Shaping a nanobody against a Lar family protein

A phenylalanine on a strand of the target lies where the starting nanobody's third binding loop, CDR3, meets its framework, and side chains from both gather around the ring. The target is a restriction alleviation protein of the Lar family from Dorea, or possibly one domain of it, and the binder is a nanobody of 125 residues.

Target sequence: MKYSERLKPCPFCGKKAEFRTNTTGTNGENFKYRFNIRCRNCGMNSSHIYGVEITFRNGDFVIIEDESDKAVEEWNRRAEDGKTD

Starting binder sequence: EVQLVESGGGLVQPGGSLRLSCAASGVSSDNSIMGWFRQAPGKGREFVATHESDYYGSRTNYADSVKGRFTISRDNAGNSVYLQMNSLRAEDTAVYYCLFLRFFGDGDRKIYRYWGQGTQVTVSS

This is the structural model for those sequences.
Amino acid sequence: MKYSERLKPCPFCGKKAEFRTNTTGTNGENFKYRFNIRCRNCGMNSSHIYGVEITFRNGDFVIIEDESDKAVEEWNRRAEDGKTD
Amino acid sequence: EVQLVESGGGLVQPGGSLRLSCAASGVSSDNSIMGWFRQAPGKGREFVATHESDYYGSRTNYADSVKGRFTISRDNAGNSVYLQMNSLRAEDTAVYYCLFLRFFGDGDRKIYRYWGQGTQVTVSS
């Protein structure tokens, strides 16, 4: 299942959320990009900015850190925590 | 299809200058990094410089060995990146490769990466 399909609806307005790429950066051989999760309708953002980091190793780029699962889990937890009886 | 075409390499004396160009086709400049790596004979490919774009503007980064001597720039209209190399030294002799990286945060595809075929820079008396 694609990460975007795992996102629960926005806890404020109930509309779809999406991944949004913010910035990129480098530190020598390492490259990273930052992203958040954002409601398509009301613009509510995830509480954190998350990252994916890659390095150049043995002639190619490899992923060394990927916060995509964490981002989905934290977004979906806010949706669950926002519910009341 | 993405294509990168490098040019501008050659033979130059120590202290001289060269300007490398890389023209990219089939790409979008949004959320991308373009840059240069180099490979000297018998060594691995190493980082030289990058030019990055995001919504705060653009940023550049350089290897310590080239800071103050090399300047990277980018022409978004032509999807071209340039490397101005001044005060060249014998240790700058290498094949210089153009790099294009594009990032996605949607979880299925993290990066697209493309290399040019390289252009030779030789610094010799």
């Amino acid at each position: 299942m694609k990460y975007s399909e795992r996102l629960k609806p926005c806890p404020f307005c109930g509309k779809k959320a999406e991944f949004r790429t913010n910035t990129t950066g480098t530190n020598g051989e390492n490259f990273k990009y930052r992203f958040n999760i954002r409601c398509r309708n009301c613009g509510m953002n995830s509480s954190h900015i998350y990252g994916v980091e890659i390095t150049f190793r043995n002639g190619d780029f490899v992923i060394i850190e990927d916060e995509s699962d964490k981002a989905v889990e934290e977004w979906n937890r806010r949706a669950e925590d926002g519910k009341t009886d | 299809e993405v294509q990168l075409v490098e040019s501008g390499g050659g033979l130059v004396q120590p202290g001289g200058s060269l300007r490398l160009s890389c023209a990219a086709s089939g790409v979008s400049s949004d959320n991308s990094i373009m840059g240069w790596f180099r490979q000297a004979p018998g060594k691995g490919r190493e980082f030289v410089a990058t030019h990055e774009s995001d919504y705060y503007g653009s940023r550049t980064n350089y290897a310590d060995s080239v800071k103050g001597r090399f300047t990277i720039s980018r022409d978004n209209a032509g999807n071209s990146v340039y490397l101005q190399m001044n005060s060249l030294r014998a240790e700058d002799t290498a094949v210089y490769y153009c790099l294009f990286l594009r990032f996605f945060g949607d979880g299925d595809r993290k990066i697209y990466r493309y290399w040019g075929q390289g252009t030779q820079v030789t610094v010799s008396s």

That phenylalanine is target Phe61, and its initial partners are binder Leu99, Leu101, Arg113 and Trp115. Numbering runs sequentially along each chain and follows no antibody scheme. Nothing here is measured: every structure and outcome comes from computational prediction. Each design alters the best binder so far, called the incumbent, and is compared with it.

With p.Arg59Thr, in CDR2, the binder is predicted to hold the target just as firmly. The arginine donates a hydrogen bond to the backbone of target Thr24, whereas the shorter threonine finds no lasting partner. That bond apparently adds little, as is common where water can take its place. The starting binder remains the incumbent.

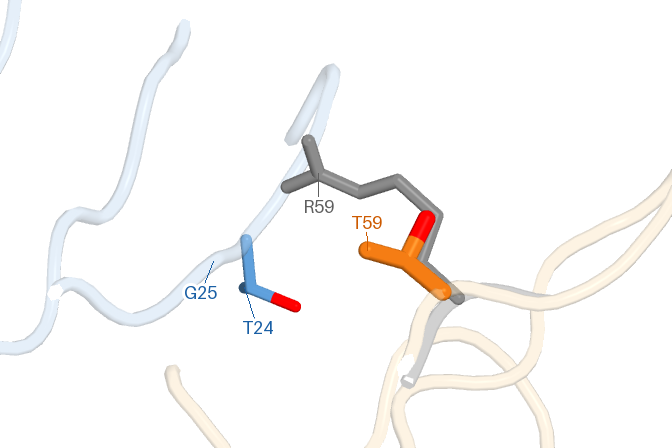
The change p.Arg59Thr beside target Thr24 and Gly25, with the old side chain gray, the new one orange and target residues blue. In every panel, a dashed line is a polar contact in that particular model; some don't hold up in repeat predictions, and the text doesn't count them.

Relative to the incumbent, the CDR2 pair p.Glu52Tyr and p.Tyr55Arg makes a better predicted binder. Binder Glu52 lies against target Thr24 and Gly25 and hydrogen-bonds to target Thr26. The tyrosine gives up those bonds and rests on Thr24, while either residue at binder position 55 only grazes target Asn22. The pose shifts, bringing binder Phe37 onto target Phe61 and away from target Phe31. A neutral ring may be easier to bury here than a carboxylate, although this design alone cannot separate the changes. Both are carried forward.

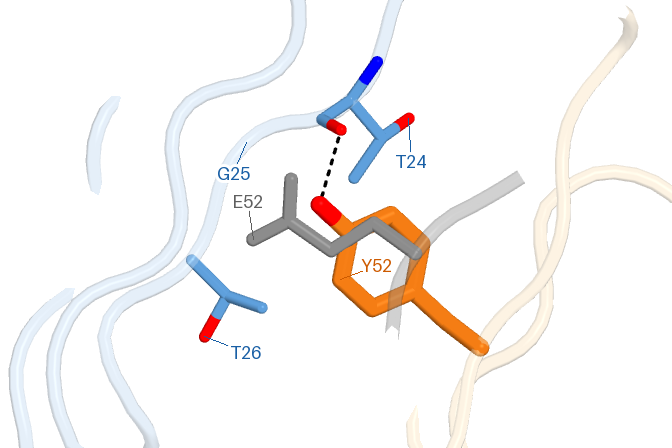
The change p.Glu52Tyr with target Thr24, Gly25 and Thr26.

The p.Leu99Trp variant's predicted affinity decreases. At the base of CDR3, the leucine touches target Phe61, and tryptophan keeps that contact while also reaching target Phe31. Elsewhere, binder Asn61 trades its packing on target Asn27 and Gly28 for a hydrogen bond, and binder Arg109 leaves target Ser68. The bulky ring may disturb the surrounding fit by more than its added contact repays, and leucine stays.

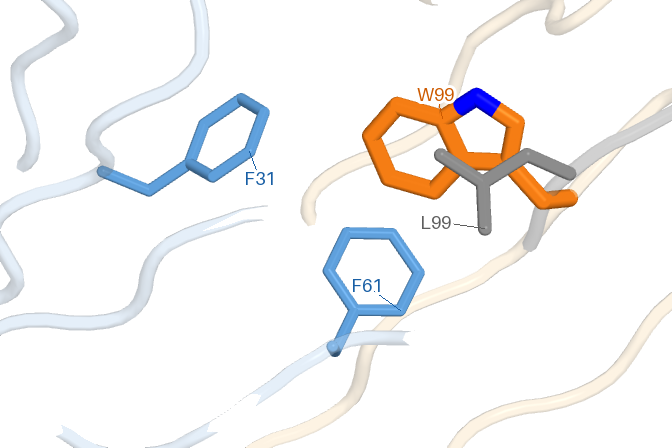
The change p.Leu99Trp with target Phe31 and Phe61.

Variant p.Arg55Tyr, which restores the original CDR2 residue, is modelled as affinity-preserving. The arginine merely brushes target Asn22, and the tyrosine has no persistent contact. Because this design differs from the start only at binder position 52, it points to p.Glu52Tyr as the source of the earlier gain. The incumbent keeps Arg55.

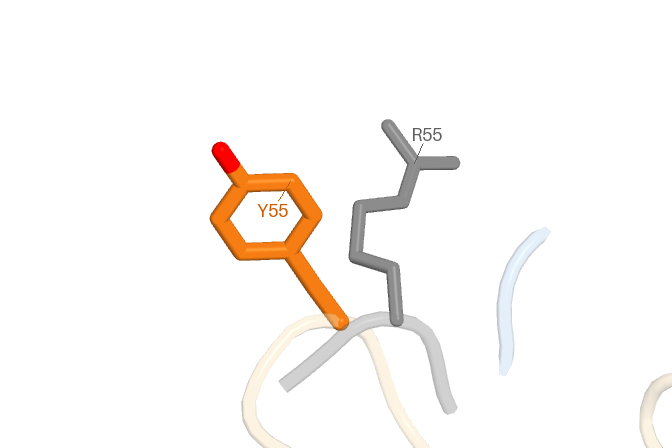
The change p.Arg55Tyr, with the old binder laid onto the new pose and no target residue near enough to draw.

If p.Gly107Phe and p.Arg109Trp are tested together in CDR3, they are expected to come out level with the incumbent. Binder Gly107 forms backbone hydrogen bonds with target Tyr3 and Ser4, and binder Arg109 lies against target Tyr3, Phe19, Phe35 and Ser68. The new phenylalanine only skims target Lys2, and the tryptophan target Tyr3. Binder Phe103 gains contact with target Ile54, but the contacts do not really explain why the losses cost nothing. Neither change is kept.

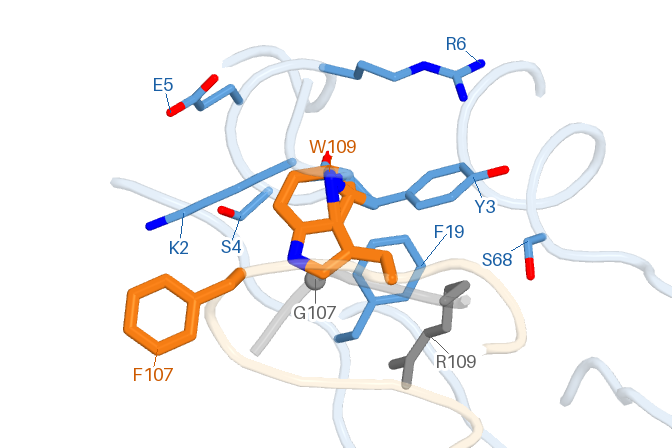
The changes p.Arg109Trp and p.Gly107Phe among target residues including Lys2, Tyr3, Ser4, Phe19 and Ser68.

The bottom line on p.Leu99Gly is far poorer predicted binding. Glycine removes the side chain that meets target Phe61, and the binder can no longer be placed reliably on the target. Lost hydrophobic contact and a looser base for CDR3 are both plausible causes. Taken with the tryptophan result, this suggests that the position suits a nonpolar side chain of intermediate size.

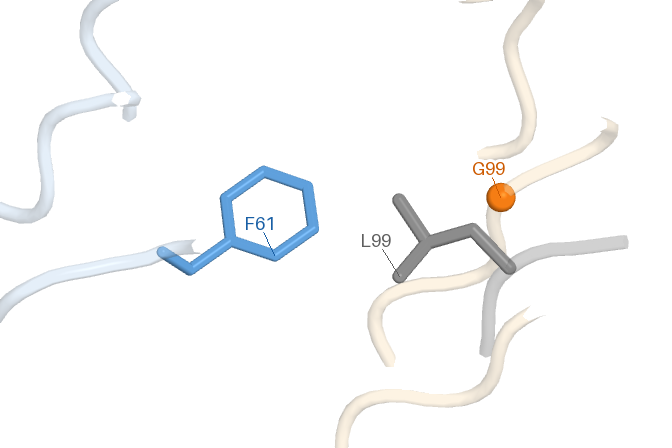
The change p.Leu99Gly beside target Phe61.

With p.Leu99Arg and p.Gly107His, the binder is predicted to hold the target far less firmly. The old residues contact target Phe61 and the backbone of target Tyr3 and Ser4, respectively, and the new complex is too uncertain for its contacts to be read. A charge beside Phe61 is the likelier culprit, since binder position 107 has already accepted phenylalanine in another pairing, but the changes are not isolated. Both are dropped.

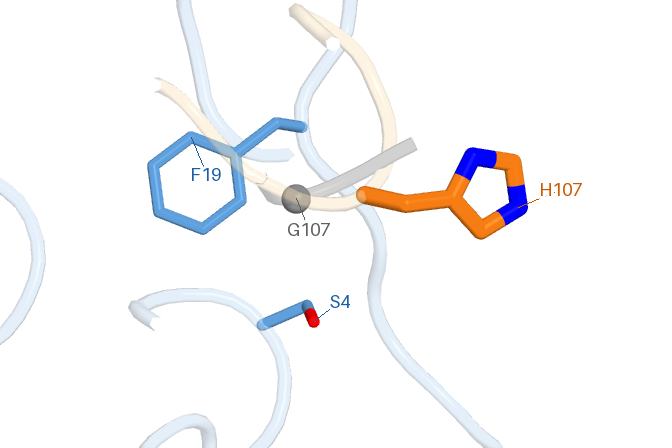
The change p.Gly107His with target Ser4 and Phe19.

Relative to the incumbent, p.Asp106Thr with p.Arg113Gly makes a poorer predicted binder. In CDR3, Asp106 lightly touches target Ser4 and Phe19, while binder Arg113 forms a salt bridge with target Asp60 and leans on target Phe61. Neither replacement keeps a stable contact. The pose moves, and binder Trp115 loses its hydrogen bond to Asp60 as well. Removing the arginine, which offers both charge and a long nonpolar stem, is the more obvious explanation, though the threonine may contribute.

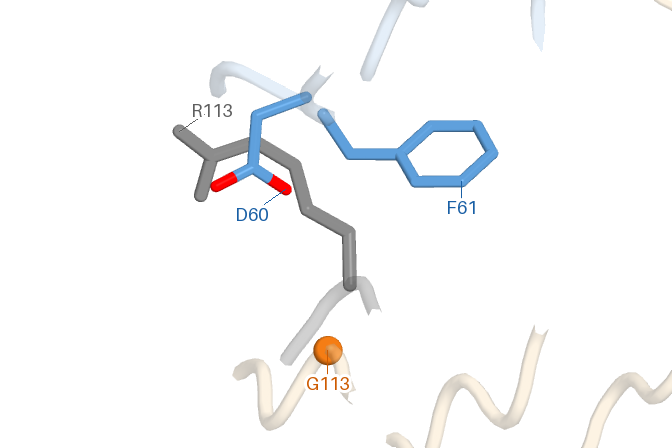
The change p.Arg113Gly with target Asp60 and Phe61.

The p.Leu101Pro variant's computed affinity decreases. This CDR3 leucine sits among target Phe31, Ile54 and Phe61, a hydrophobic group on the strands, and with proline no dependable pose emerges. Proline has less reach, lacks a backbone amide hydrogen and restricts the chain, so it may spoil both the packing and the path of the loop. The incumbent stands.

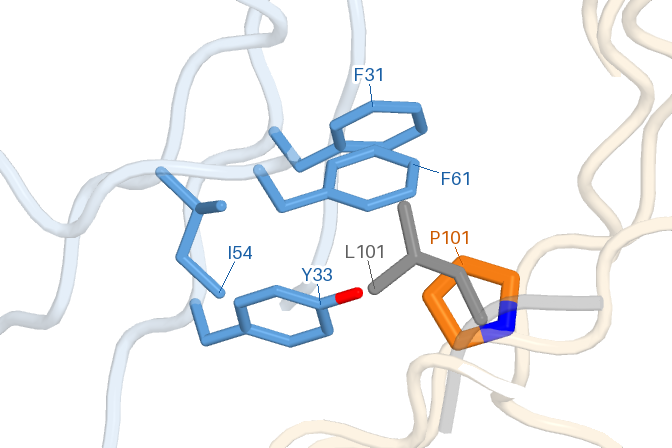
The change p.Leu101Pro with target Phe31, Tyr33, Ile54 and Phe61.

Variant p.Gly105Pro, farther along CDR3, is modelled as affinity-enhancing. The glycine has no regular partner, whereas the proline ring settles against target Tyr33 and Phe35. Binder Phe103 gains target Ile54 and Ile63, and binder Asp106 gains a backbone hydrogen bond with target Tyr3, although binder Leu101 leaves target Phe31 and Ile54. Proline pairs well with aromatic faces, and here it may also hold the loop in a useful shape. This design becomes the incumbent.

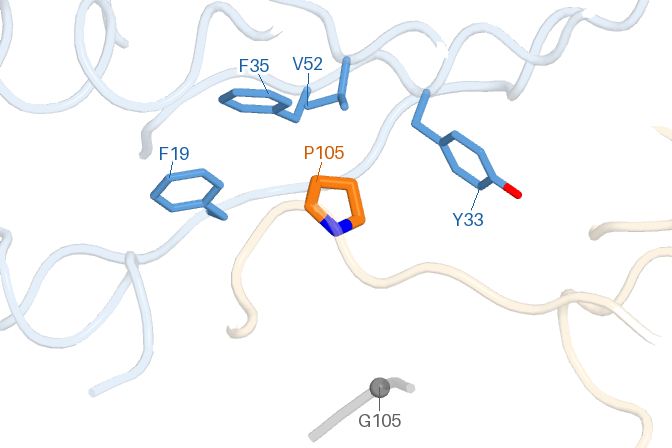
The change p.Gly105Pro with target Phe19, Tyr33, Phe35 and Val52, the old binder laid onto the new pose.

If p.Phe103Tyr is tested, it is expected to come out behind the incumbent. Either ring at this CDR3 position contacts target Tyr33, Val52, Ile54 and Ile63, and tyrosine adds a hydrogen bond to target Asp66. One reading is that stripping water from the hydroxyl and the carboxylate, beside a largely nonpolar patch, costs more than the bond returns. Phenylalanine stays.

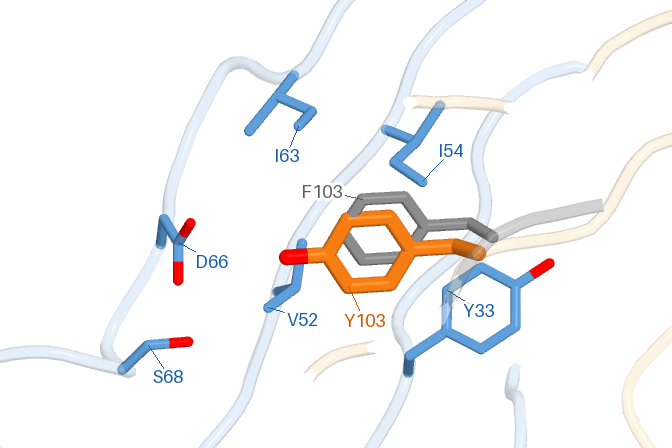
The change p.Phe103Tyr with target Tyr33, Val52, Ile54, Ile63, Asp66 and Ser68.

For p.Arg59His with p.Asp106Gln, the bottom line is poorer predicted binding. Histidine loses the arginine's bond to the backbone of target Thr24. Glutamine still touches target Phe19 but lacks the aspartate's backbone bond with target Tyr3, and neighbouring binder Pro105 exchanges target Phe35 for Val52. Since losing the bond from binder position 59 is harmless in the threonine design, suspicion falls on the glutamine, without proof. Neither change is kept.

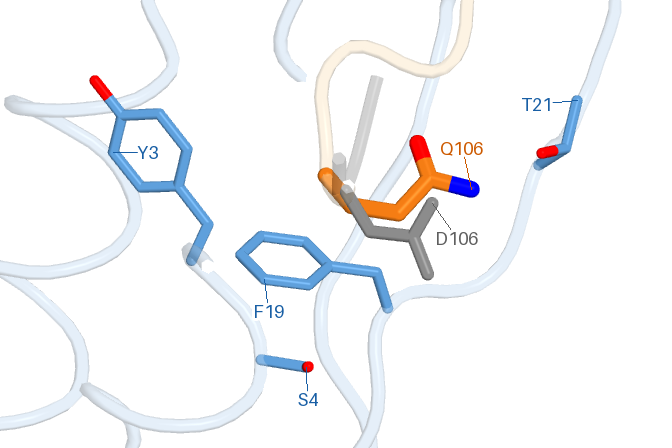
The change p.Asp106Gln with target Tyr3, Ser4, Phe19 and Thr21.

With p.Ile111Thr, the binder is predicted to hold the target less firmly. This CDR3 isoleucine spans target Ile54, Phe61, Val62 and Ile63, of which threonine retains only Ile54. Binder Phe103 and Pro105 also part from target Ile63 and Phe35, respectively. Threonine branches as isoleucine does but is smaller and more polar, so it probably covers this greasy surface poorly. Isoleucine is retained.

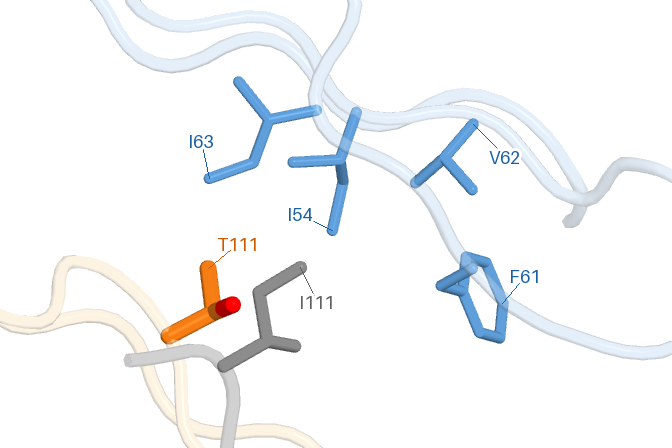
The change p.Ile111Thr with target Ile54, Phe61, Val62 and Ile63.

Relative to the incumbent, p.Phe103Leu gives a poorer binder in the prediction. Leucine keeps target Tyr33 but no longer reaches target Val52, Ile54 or Ile63. The binder repositions, its Pro105 leaves target Tyr33 and Phe35, and its Asp106 loses the backbone bond with target Tyr3. Hydrophobicity alone seems insufficient: together with the tyrosine design, this argues for a full aromatic ring without a polar tip.

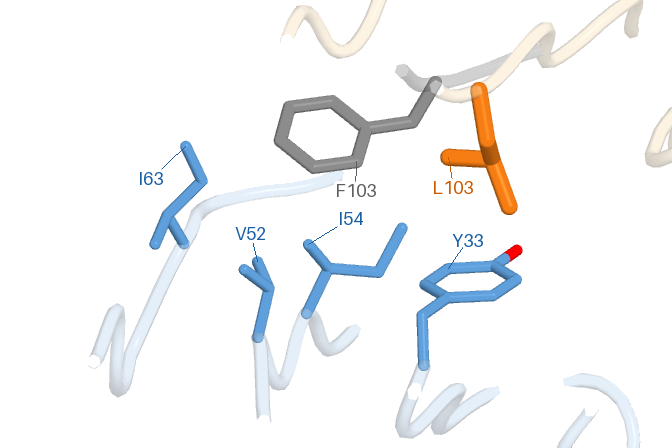
The change p.Phe103Leu with target Tyr33, Val52, Ile54 and Ile63.

The p.Asp106Ser variant's predicted affinity increases. Serine preserves the contact with target Phe19 and the backbone bond with target Tyr3, and extends the backbone pairing to target Ser4. Binder Pro105 now reaches Phe19 too, and binder Leu101 regains target Phe31. Because the new bond belongs to the main chain, the side chain probably helps indirectly. A small, neutral residue may let the loop sit closer than aspartate, threonine or glutamine does, though the latter two appear only in paired changes. Serine joins the incumbent.

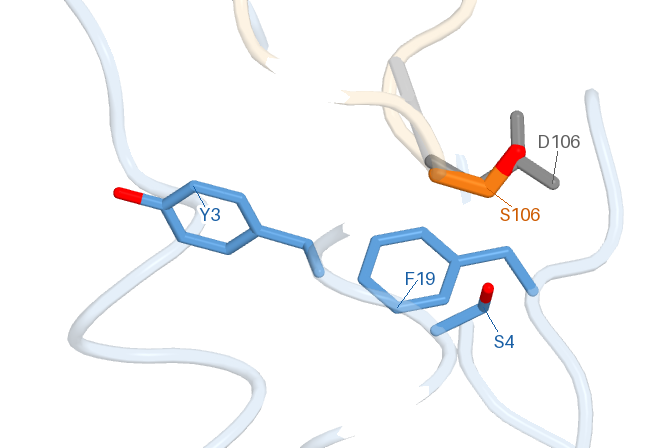
The change p.Asp106Ser with target Tyr3, Ser4 and Phe19.

The variant combining p.Tyr56Phe in CDR2 with p.Tyr112Glu in CDR3 is modelled as affinity-preserving. Both rings at binder position 56 rest against target Thr23, and neither residue at binder position 112 engages the target consistently. New contacts elsewhere, including binder Arg109 with target Asp66, bring no net benefit, so the incumbent is unchanged.

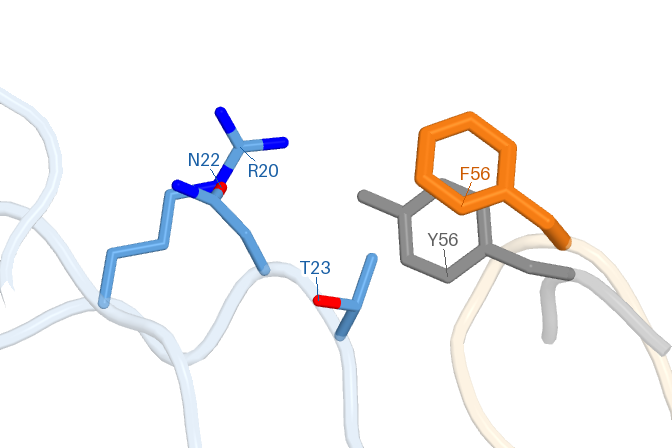
The change p.Tyr56Phe with target Arg20, Asn22 and Thr23.

If p.Tyr56Phe is tested alone, it is expected to come out level with the incumbent. Phenylalanine keeps target Thr23 and adds target Asn22, while binder Arg55 gains hydrogen bonding to target Thr21 and binder Leu101 loses target Phe31. The tyrosine hydroxyl appears dispensable, but removing it offers no advantage and the change is set aside.

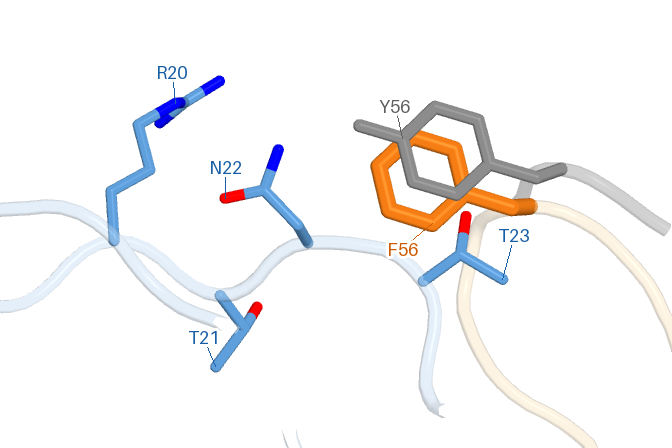
The change p.Tyr56Phe with target Arg20, Thr21, Asn22 and Thr23.

The bottom line on p.Ser32Ala with p.Tyr56Phe is that predicted binding is unaffected. Binder position 32, in CDR1, has no settled contact as serine or alanine, and the phenylalanine again adds target Asn22 to the contact with Thr23. A small substitution away from the contact surface seems easy to absorb. Neither change is adopted.

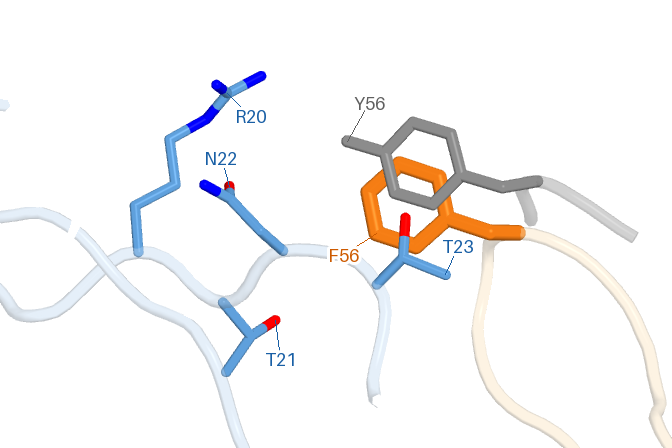
The change p.Tyr56Phe beside the target stretch from Arg20 to Thr23.

With p.Tyr112Glu alone, the binder is predicted to hold the target just as firmly. Neither side chain has a lasting target partner, although the flanking binder residues Ile111 and Arg113 both do. Side chains alternate direction along an extended chain, so this one probably faces away, which would explain why even a new charge is tolerated. Tyrosine stays.

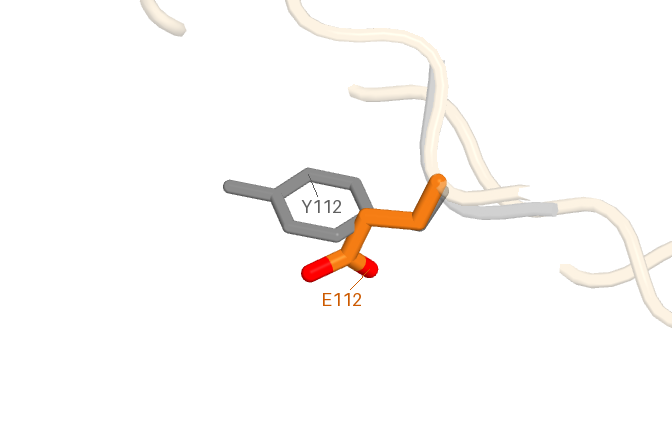
The change p.Tyr112Glu, with no target residue near enough to draw.

The best design overall carries p.Glu52Tyr, p.Tyr55Arg, p.Gly105Pro and p.Asp106Ser. It is predicted to bind far better than the starting nanobody, with moderate confidence in the modelled interface.

Final binder sequence: EVQLVESGGGLVQPGGSLRLSCAASGVSSDNSIMGWFRQAPGKGREFVATHYSDRYGSRTNYADSVKGRFTISRDNAGNSVYLQMNSLRAEDTAVYYCLFLRFFPSGDRKIYRYWGQGTQVTVSS

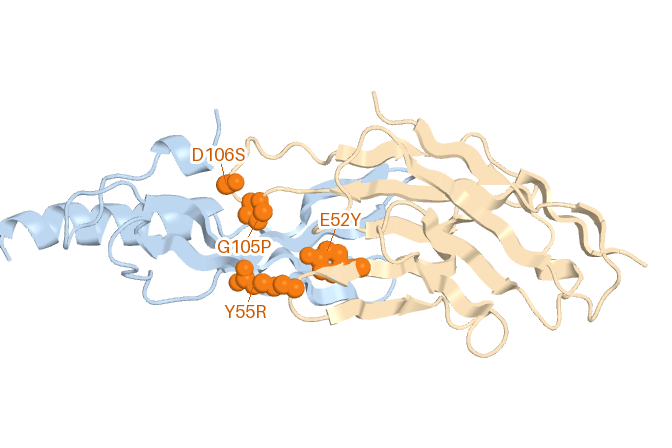
The whole final complex, with the target pale blue, the binder pale orange and the side chains that differ from the start as orange spheres.

The predictions favor a binder that covers the target's hydrophobic strands with closely fitted CDR3 side chains. That means leucine at binder positions 99 and 101 beside target Phe61, phenylalanine at 103 against target Tyr33, Val52, Ile54 and Ile63, and isoleucine at 111 across target Ile54 and Phe61 to Ile63. Binder Arg113 appears worth keeping opposite target Asp60, though that evidence comes from a paired change. The binder's framework residues Phe37, Arg45 and Trp115 cover target Phe56, but their contribution is untested.

Around this core, the predictions favor proline at binder position 105 against the target's aromatic rings, a small, neutral serine at 106 where the backbone pairs with target Tyr3 and Ser4, and tyrosine over glutamate at binder position 52 beside target Thr24. Binder positions 32, 55, 56 and 112 tolerate the substitutions tried. The changes to avoid are removing, enlarging or probably charging the side chain at binder position 99, placing proline at 101, shrinking the ring or adding a hydroxyl at 103, and making 111 smaller and more polar. On this surface, an extra contact or hydrogen bond is a less dependable guide to predicted binding than a side chain of suitable size and polarity.